Interviewer: The target is an SRPBCC domain-containing protein from Desulfovibrio, possibly just one domain of it, with the sequence: MPRALISENEILASPSQVWRVLTDFPFYPEWNPFIREAEGELRVGGRLRLSFTTPSGIAMKASATLVQVEQDYELRWVGSLLAPILMDVEHFFIMEPLSPHRTRFVHGETFGGMLVPVFIRMLQGEVMGAYRAMNLALKQRAEDLAVREGLVRS

The starting minibinder is: MRLSRRERRERLLRKQAEARAAAAEGDPDDRPKITYYILDAEGDIVEQLVHPLDAPYRPEDYDIEARR

Co-folded model of the target and the binder:
């Protein structure tokens, strides 16, 4: 029975540039097709209110608690869909440095709770599509930032 | 004994690296891609999928039982 979904892709931007885009929560509605809104404190123990949308238009809201905030490297939170025990989710992002201007972006989640079998059968494909859309949009935005900063550095 | 979040992260990243190496990443494709890993309860990768990052979502691309 699956318990985790992990994705990865490369971004031609530094981990710091990816981190800045990823943690600028007020601007999520401008670029993030999956996490439409994120509001809360960016610190371990901070609470987040989150809104999600999948490619087919399934919308969900969740509350989460940040459990890892490692600047330029890892953002991680835990929460529940619907209610605790029904579908518990640990959601994470990792920015692995490949070079000063190239990042391996890891975007994943682990699952627990009574609804995991239902989630796998019904929604995992939707979530995988949502990951693709978000990962592409983050890549585009972070690479645009890197190009602008590279022009200034020259 | 339970692993810390850091230890689970390191274990996961090692497993991803092993899966990447096993997939024979000798094909230098410049088109951006997204790679998915699906893990079981023991943290072992049971499925790996590669998709163009810039291609539209198609439901059959993500249906594990339909991907033979």
């Amino acid at each position: 029975m699956p318990r985790a979904l992990i994705s990865e892709n490369e971004i031609l931007a530094s981990p710091s540039q990816v981190w800045r885009v990823l943690t600028d929560f007020p601007f999520y509605p401008e670029w993030n097709p999956f996490i439409r809104e994120a509001e809360g404190e960016l610190r371990v123990g901070g609470r987040l209110r989150l809104s999600f949308t999948t490619p087919s238009g399934i919308a969900m809201k969740a509350s989460a608690t940040l459990v890892q905030v490692e600047q330029d490297y890892e953002l991680r939170w835990v929460g529940s869909l619907l209610a605790p025990i029904l579908m518990d989710v640990e959601h994470f992002f990792i920015m692995e440095p490949l070079s000063p201007h190239r990042t391996r972006f890891v975007h994943g989640e682990t699952f627990g709770g009574m609804l995991v079998p239902v989630f796998i059968r019904m929604l995992q494909g939707e979530v995988m599509g949502a990951y693709r859309a978000m990962n592409l949009a983050l890549k585009q935005r972070a690479e645009d930032l890197a190009v602008r900063e590279g022009l200034v550095r020259s | 004994m339970r692993l810390s979040r850091r230890e689970r992260r390191e274990r996961l990243l090692r497993k991803q690296a092993e899966a990447r190496a096993a997939a024979a990443e000798g094909d230098p494709d410049d088109r951006p891609k997204i790679t998915y890993y699906i893990l079981d309860a023991e943290g072992d990768i049971v499925e790996q999928l590669v998709h163009p990052l810039d291609a539209p979502y198609r439901p059959e691309d993500y249906d594990i039982e339909a991907r033979r």

Designer: Every structure and binding effect discussed here is computed rather than measured.

Interviewer: What happens with Y57→H, in a binder loop?

Designer: The calculation has no real preference, so the starting design remains the incumbent. Tyrosine lies against target P55, G125 and G129. Histidine gives up P55 and G125, but hydrogen-bonds to the G129 backbone and reaches R132. The gains and losses seem to cancel.

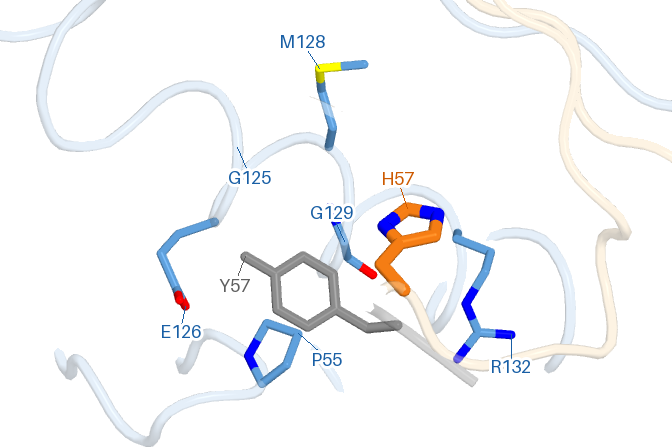
Binder Y57→H near target P55, G125, G129 and R132, with the old side chain gray, the new one orange and target residues blue. Throughout, dashed lines are the polar contacts of just the one model drawn; the description keeps to bonds found in a majority of the models.

Interviewer: And Y36→K, in the binder's first strand?

Designer: That is strongly disfavored. Tyrosine rests on target L5, S7 and M128 and hydrogen-bonds to the M128 backbone. With lysine, the binder cannot be placed reliably. A flexible, charged chain is probably a poor replacement for a broad ring on this partly nonpolar surface.

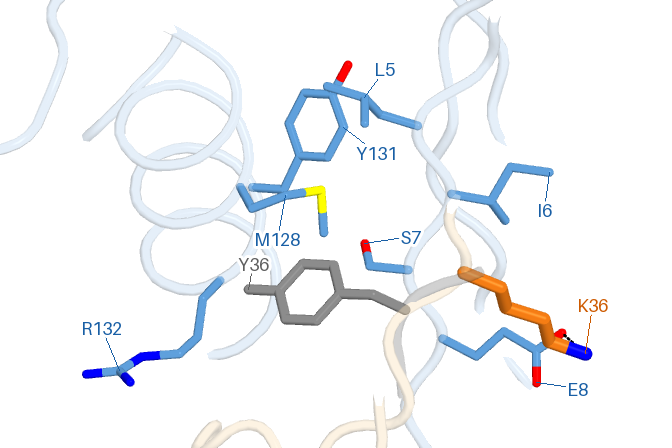
Binder Y36→K beside target L5, S7, M128 and R132.

Interviewer: How do the loop substitutions D40→Y and Y57→Q fare together?

Designer: The calculation heavily disfavors them, and again finds no dependable binding arrangement. In the incumbent, D40 only grazes target M1, P2 and R3, while Y57 covers P55, G125 and G129. New bulk at 40 or the missing ring at 57 could be responsible, but this step cannot separate them.

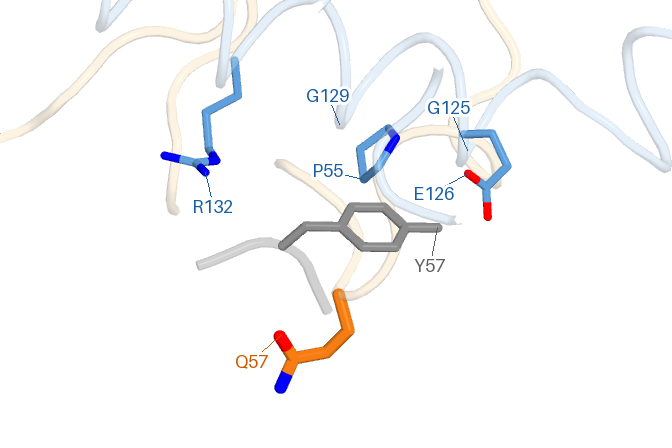
Binder Y57→Q near target P55, G125 and G129, with the variant laid onto the earlier design's pose.

Interviewer: What about Y37→R in the first strand, with A41→S in the following loop?

Designer: The result is essentially level. Arginine preserves the backbone pairing with target I6, and replaces tyrosine's packing on I6 and E8 and its hydrogen bond to E8 with a salt bridge to E8. Serine, where alanine hardly made contact, meets target M1 and forms a backbone hydrogen bond with P2. Meanwhile binder R9 loses its salt bridge to target E70, which may offset any gain.

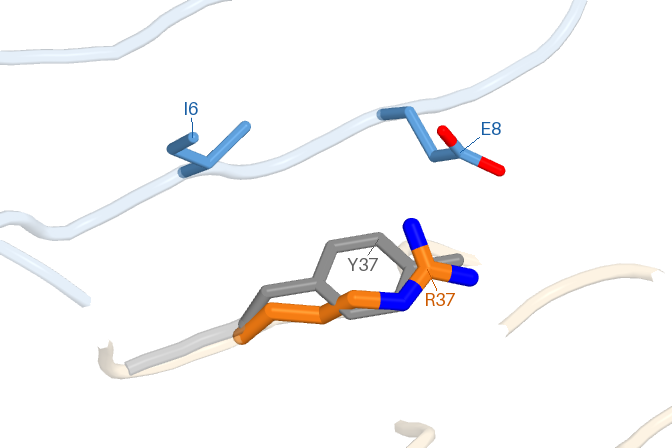
Binder Y37→R with target I6 and E8.

Interviewer: Suppose the strand takes Y37→H and L39→N.

Designer: This pair is disfavored. Backbone hydrogen bonds to target R3, A4 and I6 survive, and asparagine still touches A4. Histidine, however, loses tyrosine's side-chain contacts with I6 and E8, and binder R9 again lets go of target E70. Strand pairing may need side-chain support, though neither substitution can be blamed alone.

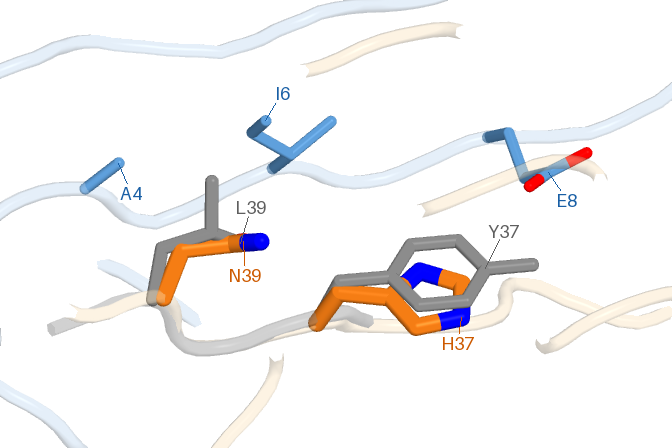
Binder Y37→H and L39→N with target A4, I6 and E8.

Interviewer: What does L49→F do in the binder's second strand?

Designer: It is neither favored nor disfavored. Leucine scarcely reaches target M128, whereas phenylalanine settles against it. Aromatic rings generally suit methionine, but this added contact brings no predicted benefit.

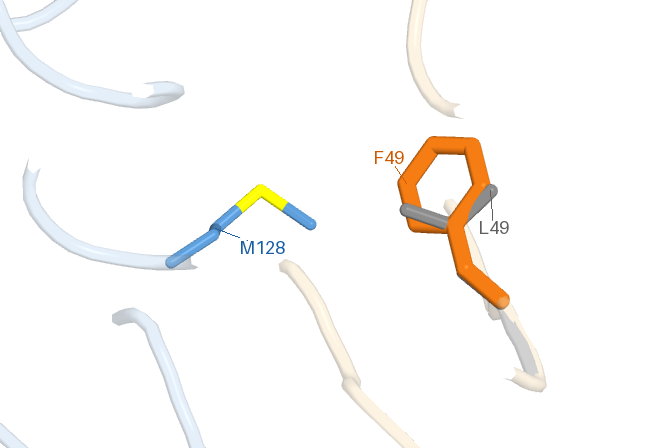
Binder L49→F beside target M128.

Interviewer: And I34→N, back in the first strand?

Designer: The calculation disfavors it by a wide margin. Isoleucine nestles among target S7, R132 and N135, while asparagine offers only a hydrogen bond to N135. Binder R9 and L13 also shed contacts. Even among polar residues, this spot apparently needs a nonpolar side chain to fill it.

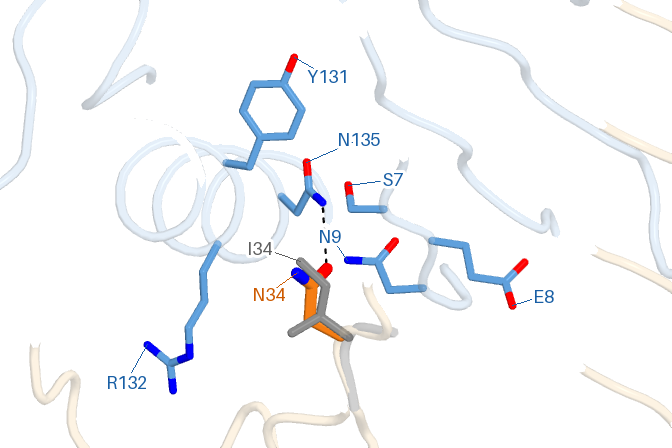
Binder I34→N among target S7, R132 and N135.

Interviewer: How does Q16→M fare in the binder's first helix?

Designer: It is favored and becomes the incumbent. Glutamine only brushes target I6, E8 and V106, but methionine fits against them all. Its long, nonpolar chain plausibly covers the hydrophobic I6 and V106 better than an amide can. The gain comes despite a lost salt bridge between binder R8 and target E90.

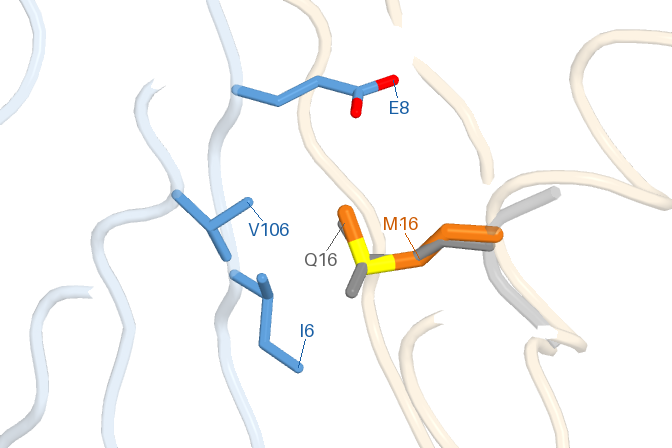
Binder Q16→M with target I6, E8 and V106.

Interviewer: With M16 carried forward, what comes of T35→N in the first strand?

Designer: There is little change, so threonine stays. Both residues pair with the backbone of target E8, and asparagine adds packing and another hydrogen bond to that residue. An exposed hydrogen bond competes with water, which could explain the small return.

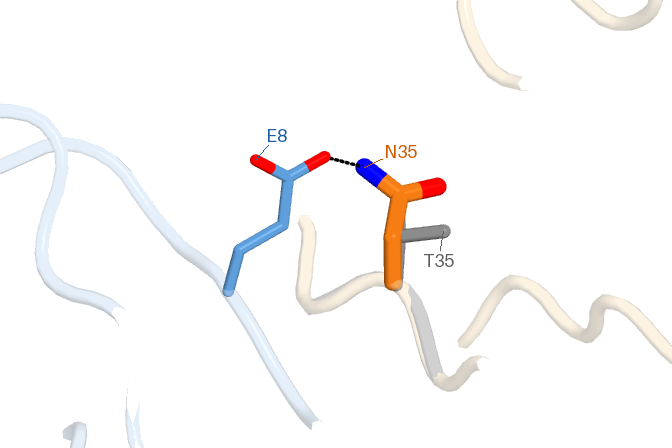
Binder T35→N next to target E8.

Interviewer: And I38→L, further along that strand?

Designer: The calculation treats the two about equally. Isoleucine touches target P2, and leucine touches L5 instead, so one nonpolar contact appears to stand in for the other.

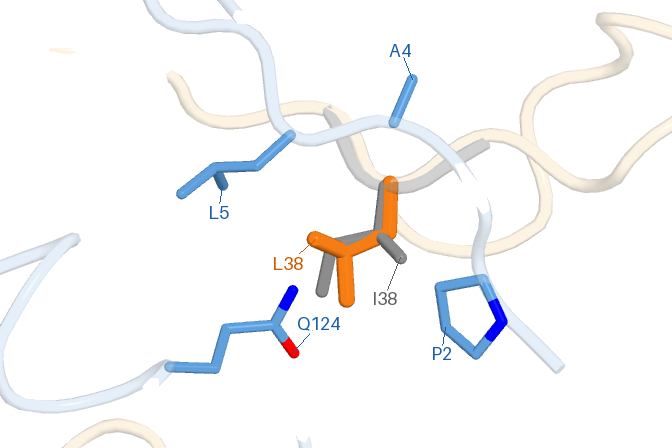
Binder I38→L near target P2, A4, L5 and Q124.

Interviewer: What about the loop substitution A55→E?

Designer: It comes out even. The binder's backbone hydrogen-bonds to target R132 with either residue. Glutamate could in principle pair with that arginine, but no salt bridge appears in the model.

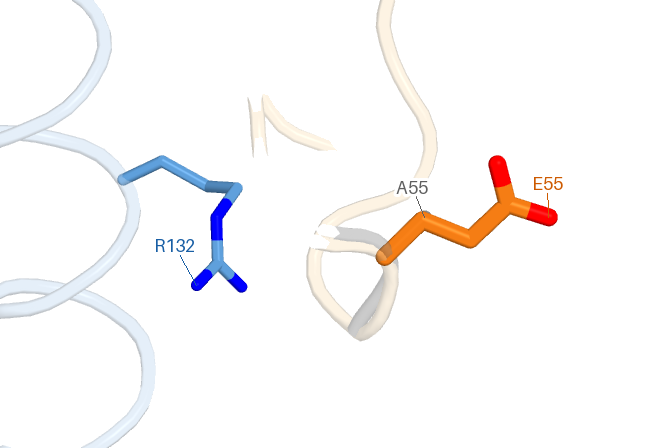
Binder A55→E beside target R132.

Interviewer: What if T35→N is combined with L39→V?

Designer: Again the calculation is indifferent. Asparagine makes the same extra contacts with target E8 as before. Valine keeps the backbone bonds to R3 and A4 and still touches A4, but loses leucine's contact with I6. Since T35→N was neutral alone, the shorter side chain at 39 seems tolerated.

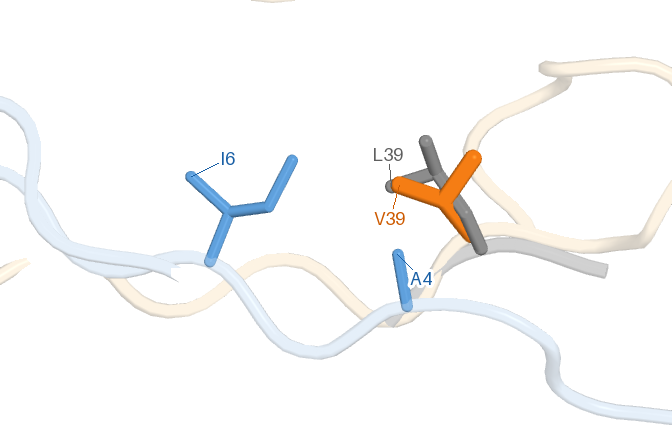
Binder L39→V with target A4 and I6.

Interviewer: How does M16→V do in the helix?

Designer: Valine is disfavored. It retains target I6 but falls short of E8 and V106, and nearby binder L12 loses target F92. Taken with glutamine, this suggests the position needs both length and nonpolar character. Valine is also less comfortable in a helix.

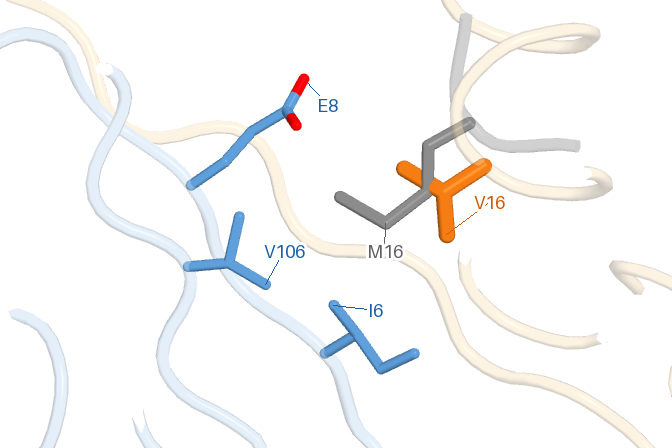
Binder M16→V with target I6, E8 and V106.

Interviewer: And A41→E with I64→L, both in loops?

Designer: They leave the prediction about where it was. Glutamate leans on target R3 as alanine does, without forming a salt bridge. Isoleucine at 64 only skims target Q124, and leucine holds no lasting contact, so little seems to be at stake in either place.

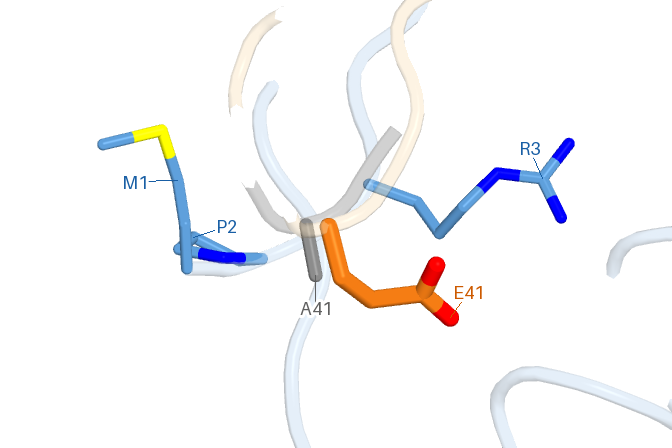
Binder A41→E near target M1, P2 and R3.

Interviewer: What is the effect of R20→M in the first helix?

Designer: The calculation disfavors it. Arginine lies against target E8 and R104 and forms a salt bridge with E8, whereas methionine makes no persistent contact. Those interactions apparently outweigh the cost of placing a positive charge near R104.

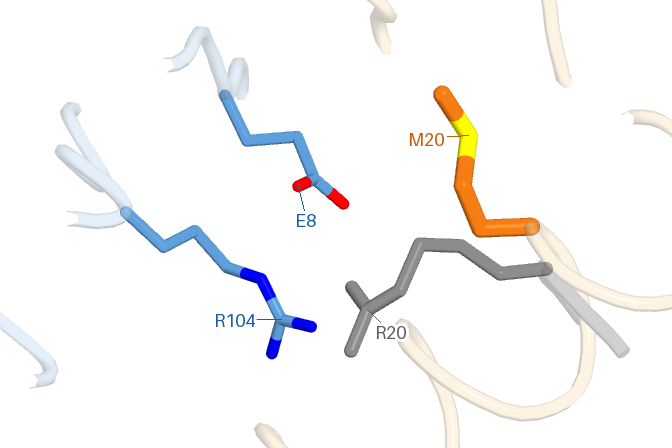
Binder R20→M near target E8 and R104.

Interviewer: How about Y57→N?

Designer: It is roughly a tie. In the incumbent, tyrosine sits on target G125 and G129 and hydrogen-bonds to the G125 backbone. Asparagine keeps G129 and exchanges G125 for packing and a hydrogen bond with R132, much as histidine shifted toward R132. A ring therefore seems optional here. That casts some suspicion on D40→Y in the earlier pair, although glutamine was never assessed alone.

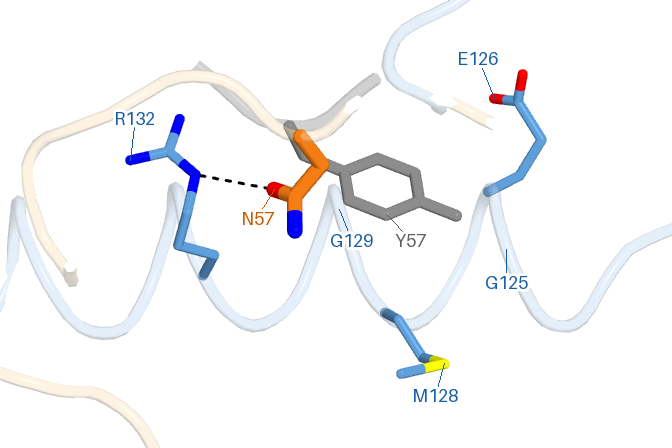
Binder Y57→N near target G125, G129 and R132.

Interviewer: What happens when T35→N is paired with the loop substitution L53→E?

Designer: The pair is favored, and both enter the incumbent. Leucine touches target N9, N135, L136 and K139, and its backbone hydrogen-bonds to R132. Glutamate keeps only L136 and K139, but forms a salt bridge with the lysine, while binder I34 gains contact with L136. Asparagine retains the backbone pairing with target E8 and rests against it. Because T35→N alone made no difference, the new charge pair is the likelier cause, though the substitutions could act together.

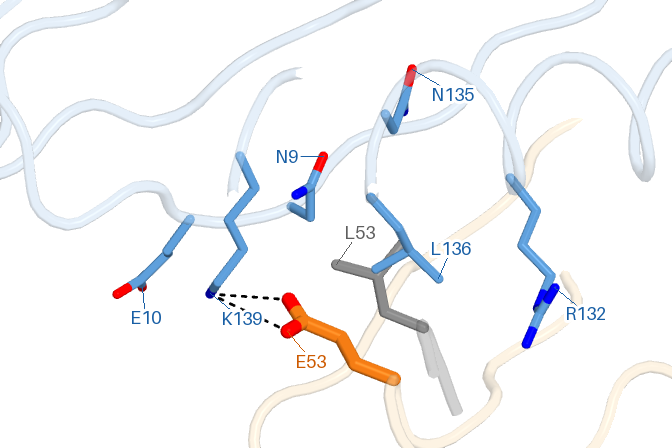
Binder L53→E near target N9, R132, N135, L136 and K139.

Interviewer: And P56→Y, in the same loop?

Designer: That is sharply disfavored, so proline stays. Proline has only glancing contact with target R132, and tyrosine finds no stable partner, so direct contacts explain little. Neighboring binder Y57, though, loses target P55 and G129. Proline's rigidity may hold the loop in a useful shape.

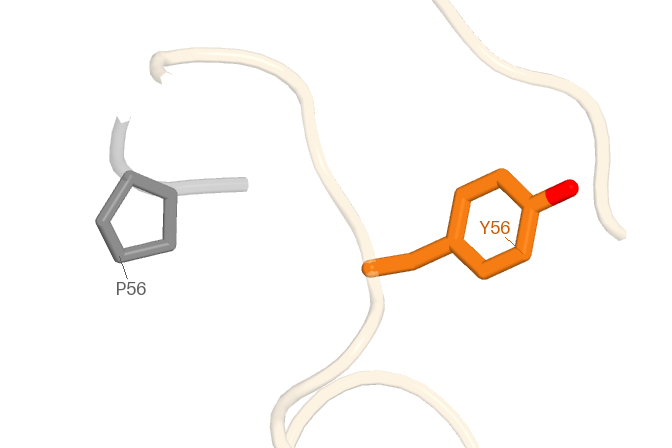
Binder P56→Y, with the old binder laid onto the new pose and no target residue close enough to be drawn.

Interviewer: Which design is best overall?

Designer: The calculation favors the one carrying Q16→M, T35→N and L53→E far above the start, and models its interface with confidence. Its sequence is: MRLSRRERRERLLRKMAEARAAAAEGDPDDRPKINYYILDAEGDIVEQLVHPEDAPYRPEDYDIEARR

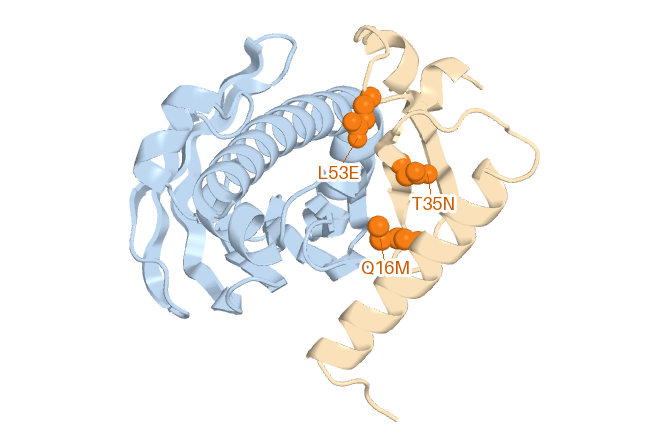
The whole final complex, with the target pale blue, the binder pale orange and side chains that differ from the start as orange spheres.

Interviewer: So what does this target want from a binder?

Designer: The predictions favor a strand that pairs with the backbone of target A4, I6 and E8 through binder positions 39, 37 and 35, supported by well-fitted side chains. That means nonpolar isoleucine at 34 against target R132 and L136, tyrosine at 36 against M128, and probably a residue at 37 that reaches E8.

From the helix, they favor a long nonpolar side chain at 16 over target I6 and V106, and arginine at 20 to pair with E8. Binder R9, L12 and L13 also contact the target, but their importance is untested. In the loop, the preference is for proline at 56 and, most likely, an acidic residue at 53 facing target K139. Positions 35, 38, 49, 55 and 57 accept some variation.

The calculations argue against asparagine at 34, lysine at 36, valine at 16, methionine at 20 and tyrosine at 56, and against the pairs D40→Y with Y57→Q and Y37→H with L39→N. Extra contacts alone do not reliably improve predicted binding. The gains come where a side chain appears to match what it faces, with nonpolar reach over a hydrophobic patch or a charge that meets its opposite.